Side-chain chemistry at an antibody interface with FeoA

A binder at this site on FeoA, a ferrous iron uptake system component from Cyclobacteriaceae, faces a mixed surface. Nonpolar side chains on helices and strands lie beside charged and polar groups, so covering the former can strip water from the latter. The binder here is an antibody Fv. All structures are computer models, and every effect on binding is predicted from them rather than measured.

Target sequence: MTADQLKISHSAIIEDLIDSPLKVNLMELGFLPGKKITLQFKAPSNGPLAFLIENTLLALRKQEAALLQVKIIS

Starting design: VH: QVQLQESGPGLVKPSQTLSLTCSFSGFSRSISSATGGWIRQPSGKGLEWLAHIDWNDEKYYNPSLKSRLTISKDTSKNQVSLKITSVTAADTAVYFCAHEQLGLGAIGYWGQGTLVTVSS VL: DIQMTQSTSSLSASVGDRVTITCRASQSISFFLNWYQQKPGKAVKLLIYYASKLGSGVPSRFSGSGSGTDYTLTISSLQQEDFATYFCQQVYTDSTTFGQGTKLEIK

Co-folded model of the target and the binder:
Amino acid sequence: MTADQLKISHSAIIEDLIDSPLKVNLMELGFLPGKKITLQFKAPSNGPLAFLIENTLLALRKQEAALLQVKIIS
Amino acid sequence: QVQLQESGPGLVKPSQTLSLTCSFSGFSRSISSATGGWIRQPSGKGLEWLAHIDWNDEKYYNPSLKSRLTISKDTSKNQVSLKITSVTAADTAVYFCAHEQLGLGAIGYWGQGTLVTVSS
Amino acid sequence: DIQMTQSTSSLSASVGDRVTITCRASQSISFFLNWYQQKPGKAVKLLIYYASKLGSGVPSRFSGSGSGTDYTLTISSLQQEDFATYFCQQVYTDSTTFGQGTKLEIK
């Protein structure tokens, strides 16, 4: 699944990044395979998603979050 | 050293098309990984968002103005442009370009603004 | 569209005062709110993003708080350079909107 599909307050581990012009930029922000992300705030529809990663809050648009392949932590 | 520089006509006659360009410099990444946008402020009034364009060339427009607005970017020149058709005196304002970094969720950098006056 | 209301258009204060500026959204915006500072002849500056996070290079006397529909910007000890106009912005929807602004003036 991709990070845009996370529910508020749920966490996941990043498994991979989909190839895109943003891949290097997302990695530089700390979105790396093996890292835990938690969705803290979500706007409806195509609105922004605010992720907590390594104690930093980063907002991604839905299309940007969809570039992160994740596995939900059970 | 980060700079956003607006360029525009200064004076435009009613019914004409207003064309604005913003040049981005001093960024470590090209505009292709960022969101560019336009905001205006009529004299003595608040800020009004006009449009933005993202890394995937997705375009977003203020719904009240959408029929008159066209935003585009030229990543080879690190430029974002806005056209406003059929201008009236209500379009007289200072026009700011805007830069939103990936992950910020806010306008991190603004241009200093360029005044455009619509007058006959 | 989400309307952002800054009910106070102008505020008078003295250097050293604690100042609070308010912003109300027409619906809940889940902390997707930013604050900006505008001075004549200067580029607009980001102060606060995500309702409470300090922008780069912003002095610690600035802080943001709030939730749901009601948000505040606080300046804990006003400095001469803080006399400016302050705008809030919602980024909850694709159609971002700004408050009308609050002008902070010398008393």
């Amino acid at each position: 699944m991709t990070a845009d599909q996370l529910k508020i307050s749920h966490s996941a581990i990043i498994e991979d990044l989909i190839d895109s012009p943003l891949k290097v930029n997302l990695m530089e922000l700390g979105f790396l395979p093996g890292k835990k992300i938690t969705l803290q705030f979500k706007a409806p529809s195509n609105g922004p998603l605010a992720f907590l990663i390594e104690n930093t809050l980063l907002a991604l648009r839905k299309q940007e979050a969809a570039l992160l392949q994740v596995k939900i932590i059970s | 050293q980060v700079q956003l520089q607006e360029s525009g006509p200064g004076l435009v006659k009613p019914s004409q098309t207003l064309s604005l360009t913003c040049s981005f410099s001093g960024f470590s990444r090209s505009i292709s990984s960022a969101t560019g946008g336009w905001i205006r402020q009529p004299s003595g009034k608040g800020l009004e968002w006009l449009a933005h364009i993202d890394w995937n060339d997705e375009k977003y427009y203020n719904p009240s103005l959408k029929s008159r607005l066209t935003i585009s970017k030229d990543t080879s020149k690190n430029q974002v442009s806005l056209k406003i058709t059929s201008v009236t005196a209500a379009d007289t304002a200072v026009y700011f370009c805007a830069h939103e970094q990936l992950g910020l969720g806010a306008i991190g950098y603004w241009g200093q603004g360029t005044l455009v006056t619509v007058s006959s | 569209d989400i309307q952002m209301t800054q009910s106070t258009s102008s505020l008078s204060a003295s250097v050293g005062d604690r100042v609070t500026i308010t912003c109300r959204a027409s619906q809940s915006i889940s902390f997707f709110l930013n604050w900006y500072q505008q001075k004549p002849g200067k580029a607009v500056k980001l102060l606060i993003y995500y309702a409470s996070k300090l922008g780069s290079g912003v002095p610690s006397r600035f802080s943001g708080s709030g939730s749901g529909t009601d948000y505040t910007l606080t300046i804990s000890s006003l400095q001469q350079e803080d006399f400016a106009t302050y705008f809030c912005q919602q980024v909850y929807t694709d159609s971002t909107t700004f408050g009308q602004g609050t002008k902070l003036e010398i008393k």

Numbering is sequential along each chain rather than by an antibody scheme. Binder residues are marked VH or VL, and all others belong to FeoA.

In the starting model, VH W55 and VH L102 rest against the target's helices, while VH R29 and VH E100 form salt bridges with E28 and R61, respectively. VH G103 makes a backbone-to-backbone hydrogen bond with A59. Aromatic VL side chains cover the strands and loop around F41.

Round 1 tests VH W55F, which is predicted to leave binding about the same. The smaller ring in CDR-H2 keeps target L22, E64 and L67 and trades P21 for Q63, while VH Y60 loses its hydrogen bond to Q63. Either aromatic ring appears to suit this patch, and the starting design remains the current lead.

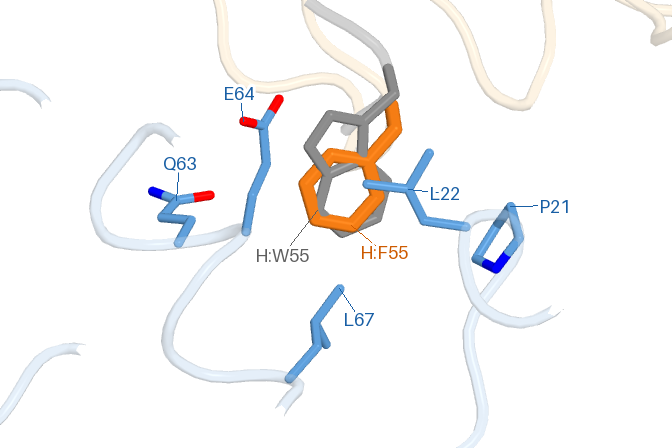
VH W55F, with the old side chain gray, the new one orange, and target P21, L22, Q63, E64 and L67 blue. Throughout, dashed lines are the polar contacts of just the one model drawn; the text follows the consensus of the predictions, so the two can differ.

In round 2, VH D54E and VH W55F together are predicted to boost binding. The aspartate had no steady contact, whereas the longer glutamate forms a salt bridge with target R61, although it also approaches the negative E64. VH E58 gains a hydrogen bond to Q63, and VH S33 and VH T35 lose theirs to N25 and R61. Since the phenylalanine alone changed little, the glutamate probably helps in this setting. Both substitutions are kept.

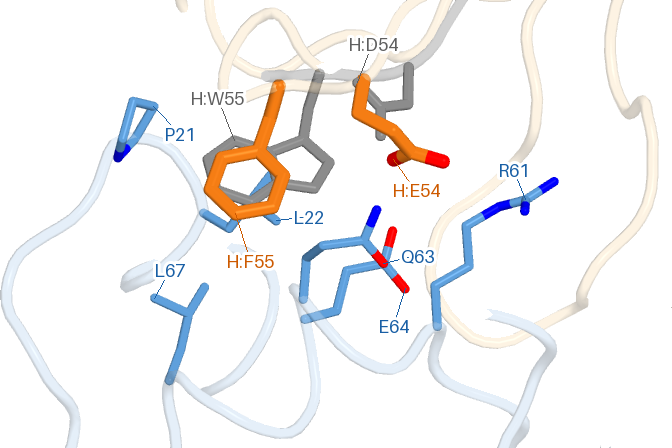
VH D54E and VH W55F near target L22, R61, Q63 and E64.

Round 3 pairs VH F55R with VL F32Y and is predicted to diminish binding greatly. The original rings lay against target L22 and L67, and F41, A43, P48 and A50, respectively. Neither replacement can be placed reliably, so contacts cannot explain the loss. The current lead stands.

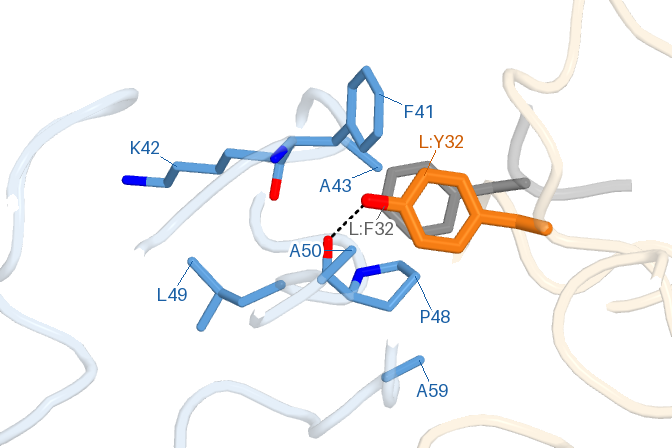
VL F32Y near target F41, A43, P48 and A50.

VH S30G, in round 4, is predicted to boost binding and joins the current lead. This CDR-H1 position has no lasting target contact before or after. Elsewhere, VH H52 gains a hydrogen bond to R61, and VH E54 settles against R61 and is no longer close to E64. Glycine may let the loops adjust, but any such effect is indirect.

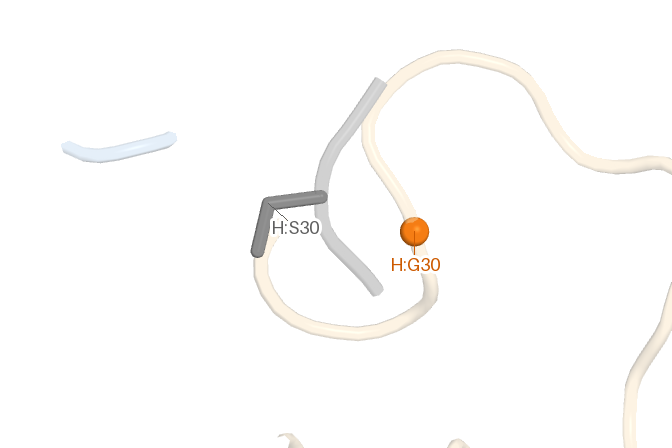
VH S30G, with no target residue close enough to be drawn.

Round 5 combines VH S33A and VL K53R, which are predicted to diminish binding and are dropped. The alanine gains packing against target L22, while the arginine, like the lysine, only grazes L57. VH E54 again nears E64, and VL D94 loses contact with N46. These shifts may outweigh the small nonpolar gain.

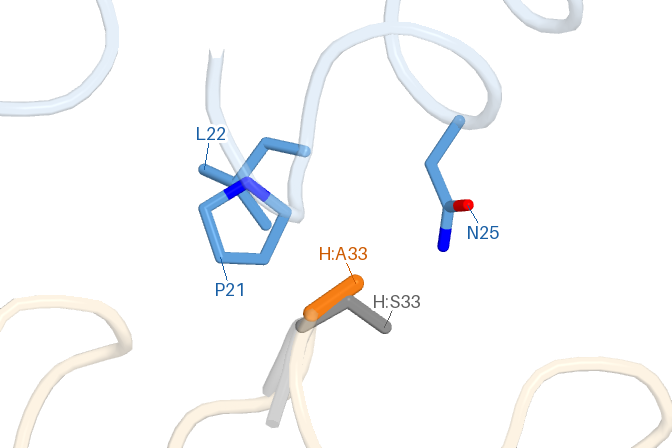
VH S33A near target P21, L22 and N25.

Round 6 introduces VH S32A and VH G105M, which are predicted to boost binding and are carried forward. The alanine rests on target P21, which the serine only brushed. In CDR-H3, glycine scarcely reached A59, but methionine lies across P48, A59 and R61. Its flexible, nonpolar chain plausibly fills unused space, although the pair shares the credit. The gain comes despite lost contacts of VL F32 with A43 and VL D94 with N46.

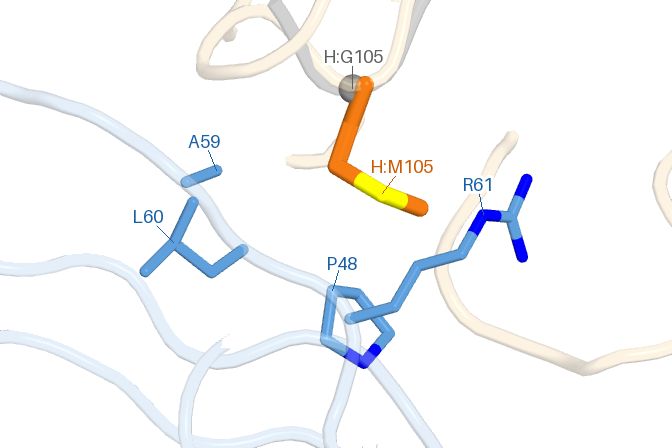
VH G105M near target P48, A59, L60 and R61.

In round 7, VH G103L with VL S30T is predicted to diminish binding sharply, and neither is kept. The leucine reaches target N25, L26, L29, L60 and E64 but gives up glycine's backbone hydrogen bond to A59, and VH H52 lets go of R61. VH L102 already covers much of that surface in the current lead, so the added bulk may crowd the loop. VL T30 stays at the fringe of F41.

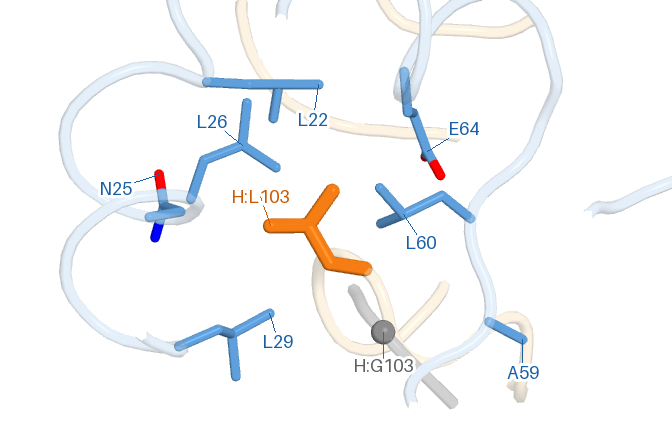
VH G103L near target N25, L26, L29, A59 and L60.

Round 8 makes the reversion VH E54D, with little predicted change in binding. Aspartate loses the salt bridge and packing with target R61, and VH H52 also disengages from it. The contacts do not explain why this costs so little, but the bridge seems dispensable in this background. The current lead retains glutamate.

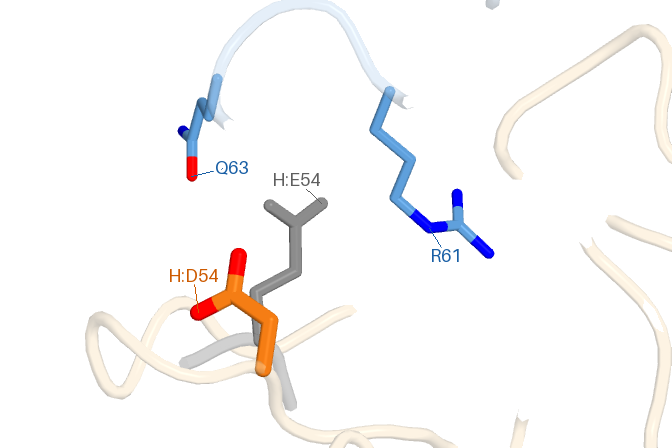
VH E54D near target R61 and Q63.

VH R29N and VH L102F, tried in round 9, are predicted to diminish binding greatly and are discarded. Asparagine loses arginine's salt bridge with target E28 and its packing against V24. Phenylalanine keeps leucine's contacts with L22, N25, L26, L29 and E64 and adds L60. The lost charge pair is a plausible cause, though the ring could also fit poorly.

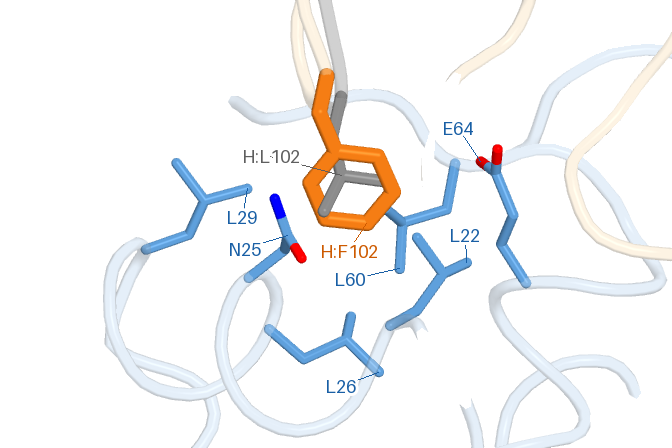
VH L102F near target L22, N25, L26, L29 and L60.

Round 10 tests VH A32W, and predicted binding is essentially unchanged. Alanine's contact with target P21 disappears, and tryptophan finds no stable partner. That contact therefore seems to contribute little. Alanine stays in the current lead.

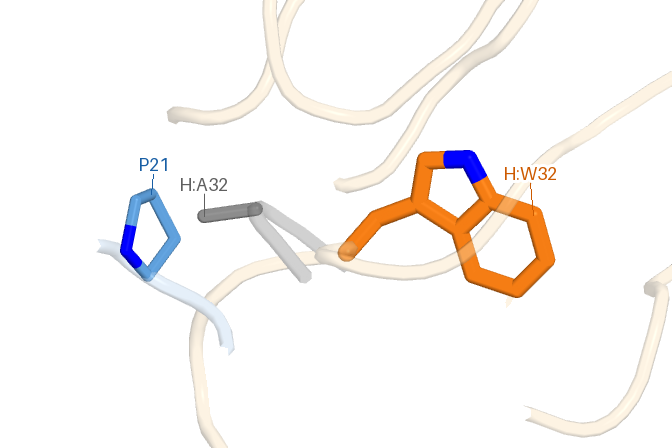
VH A32W near target P21.

In round 11, VH F55R and VL F32E are predicted to diminish binding severely, and both are rejected. Arginine keeps target L22 and forms a salt bridge with E64, but loses packing with Q63 and L67 and approaches the positive R61. Glutamate abandons F41 and A50 and only skims P48. Charged groups appear to be poor replacements for rings on these partly or wholly nonpolar patches, even with a new salt bridge.

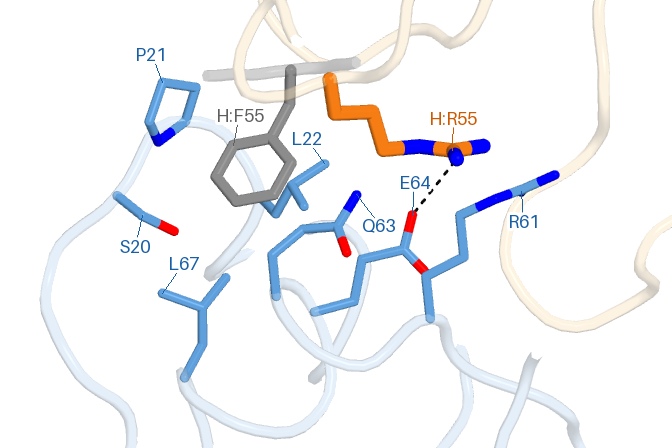
VH F55R near target L22, R61, E64 and L67.

Round 12 joins VH G103V to VL Y50G and is predicted to diminish binding greatly, leaving the current lead in place. Valine touches target L29 and L58 but loses the backbone hydrogen bond to A59. Removing the tyrosine ring forfeits packing against F41, A50 and L57. Either loss could matter, and a new hydrogen bond from VL K53 to the L57 backbone evidently does not compensate.

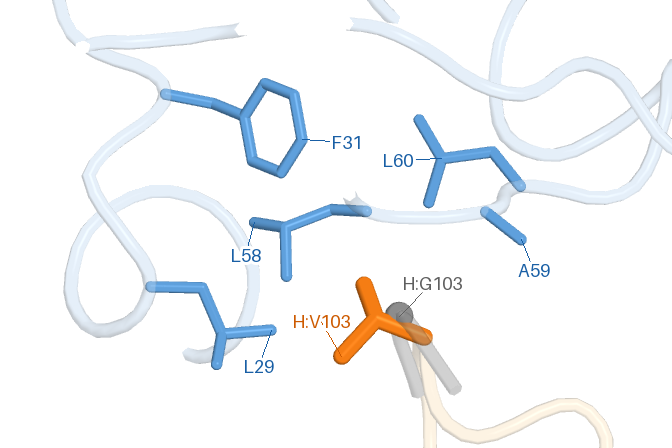
VH G103V near target L29, L58 and A59.

The reversions VH F55W and VH M105G, in round 13, are predicted to diminish binding and are not adopted. Tryptophan still covers target L22 and L67, shifting toward S20 and P21, while glycine gives up methionine's packing across P48, A59 and R61. The two rings performed alike in round 1, so the missing methionine is the likelier cause.

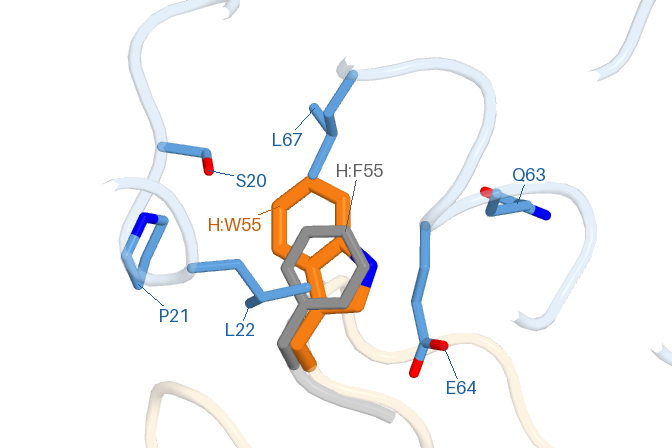
VH F55W near target S20, P21, L22 and L67.

Round 14 brings VH R29Q and VL F32E, a pair predicted to diminish binding sharply and set aside. Neutral glutamine cannot keep the salt bridge with target E28 and only brushes V24. Glutamate holds P48 but loses F41 and A50. VL F31 and VL Y50 also leave F41, as VL S30 and VL Y92 take it up. Lost charge pairing and disturbed aromatic packing may both contribute.

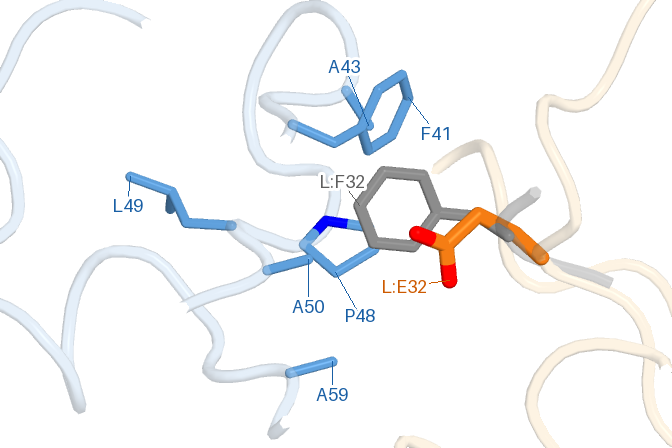
VL F32E near target F41, P48 and A50.

In round 15, VH S33M plus VH L104E is predicted to diminish binding, so the current lead is unchanged. Methionine rests on target P21 as serine did, and glutamate, like leucine, hardly reaches A59. These contacts explain little. VH E58 loses packing with Q63, and VH E54 again approaches E64, so charge repulsion may play a part.

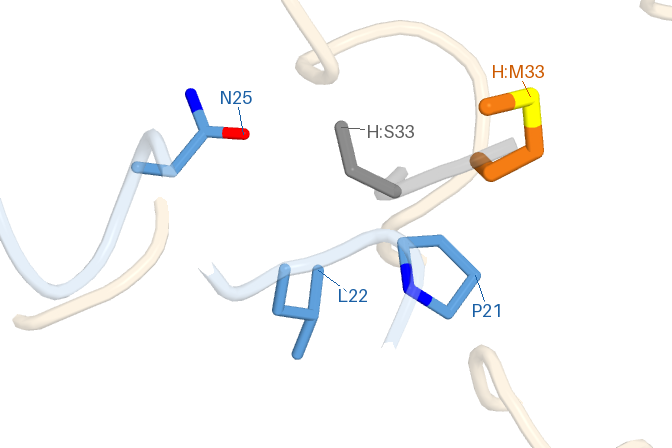
VH S33M near target P21, L22 and N25.

VH G103F and VL V91L, in round 16, are predicted to diminish binding greatly and are dropped. The ring spreads over target L22, N25, L26, L29 and their neighbors, while VL L91, like valine, only grazes P48. The backbone hydrogen bond to A59 survives, so its loss cannot account for every poor result at VH position 103. Crowding near VH L102 better fits all three replacements, although none is tested alone.

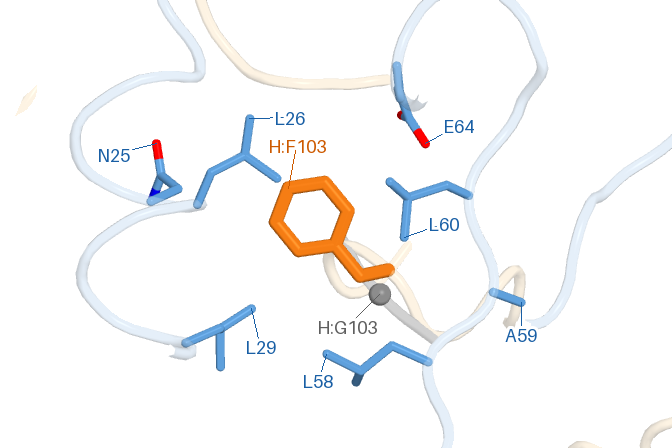
VH G103F near target L26, L29, L58, A59 and L60.

Round 17 tries VL S30I with VL V91M, which is predicted to hold binding roughly level. Isoleucine packs against target F41, which serine scarcely met, while methionine remains at the edge of P48. VL Y50 gains a hydrogen bond to the A59 backbone but leaves F41 and A50, and VL F32 also loses A50. Gains and losses may cancel, and neither substitution is kept.

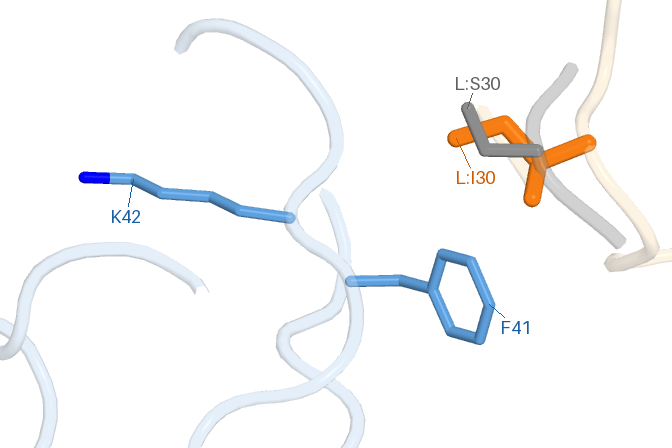
VL S30I near target F41 and K42.

The best design overall is the one from round 6, carrying VH S30G, VH S32A, VH D54E, VH W55F and VH G105M with VL unchanged. Its interface is modelled with confidence, and it is predicted to bind far better than the starting design.

Final design: VH: QVQLQESGPGLVKPSQTLSLTCSFSGFSRGIASATGGWIRQPSGKGLEWLAHIEFNDEKYYNPSLKSRLTISKDTSKNQVSLKITSVTAADTAVYFCAHEQLGLMAIGYWGQGTLVTVSS VL: DIQMTQSTSSLSASVGDRVTITCRASQSISFFLNWYQQKPGKAVKLLIYYASKLGSGVPSRFSGSGSGTDYTLTISSLQQEDFATYFCQQVYTDSTTFGQGTKLEIK

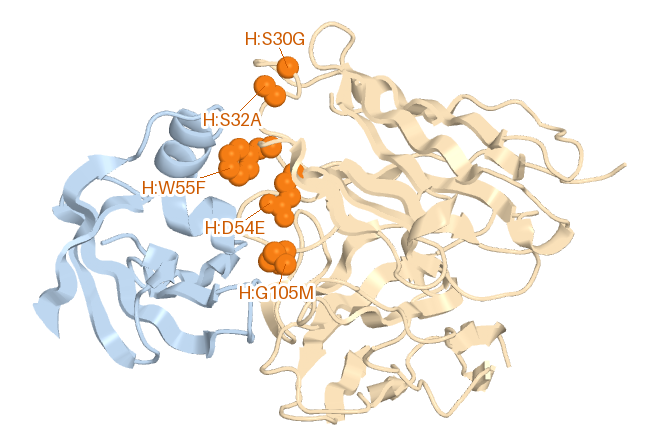
The final complex, with FeoA pale blue, the binder pale orange, and side chains that differ from the start as orange spheres.

Against this target, the predictions favor nonpolar coverage supported by specific charge pairs. On the helices, that means phenylalanine or tryptophan at VH 55 against L22 and L67, with VH L102 against L26 and L29. On the strands and adjoining loop, it means the rings of VL F32 and VL Y50 around F41 and A50, and a long nonpolar side chain such as VH M105 across P48 and A59. The favored designs pair VH R29 with E28 and VH E100 with R61, though VH E100 is never varied, and VH 54 accepts either acidic residue in the final background. They also have glycine at VH 30, away from the target, and at VH 103, beside the A59 backbone.

The predictions disfavor bulk at VH 103, charge in place of the rings at VH 55 and VL 32, removal of the VL Y50 ring, and neutral replacements for VH R29. These cautions come from paired substitutions, so each position's share remains an inference.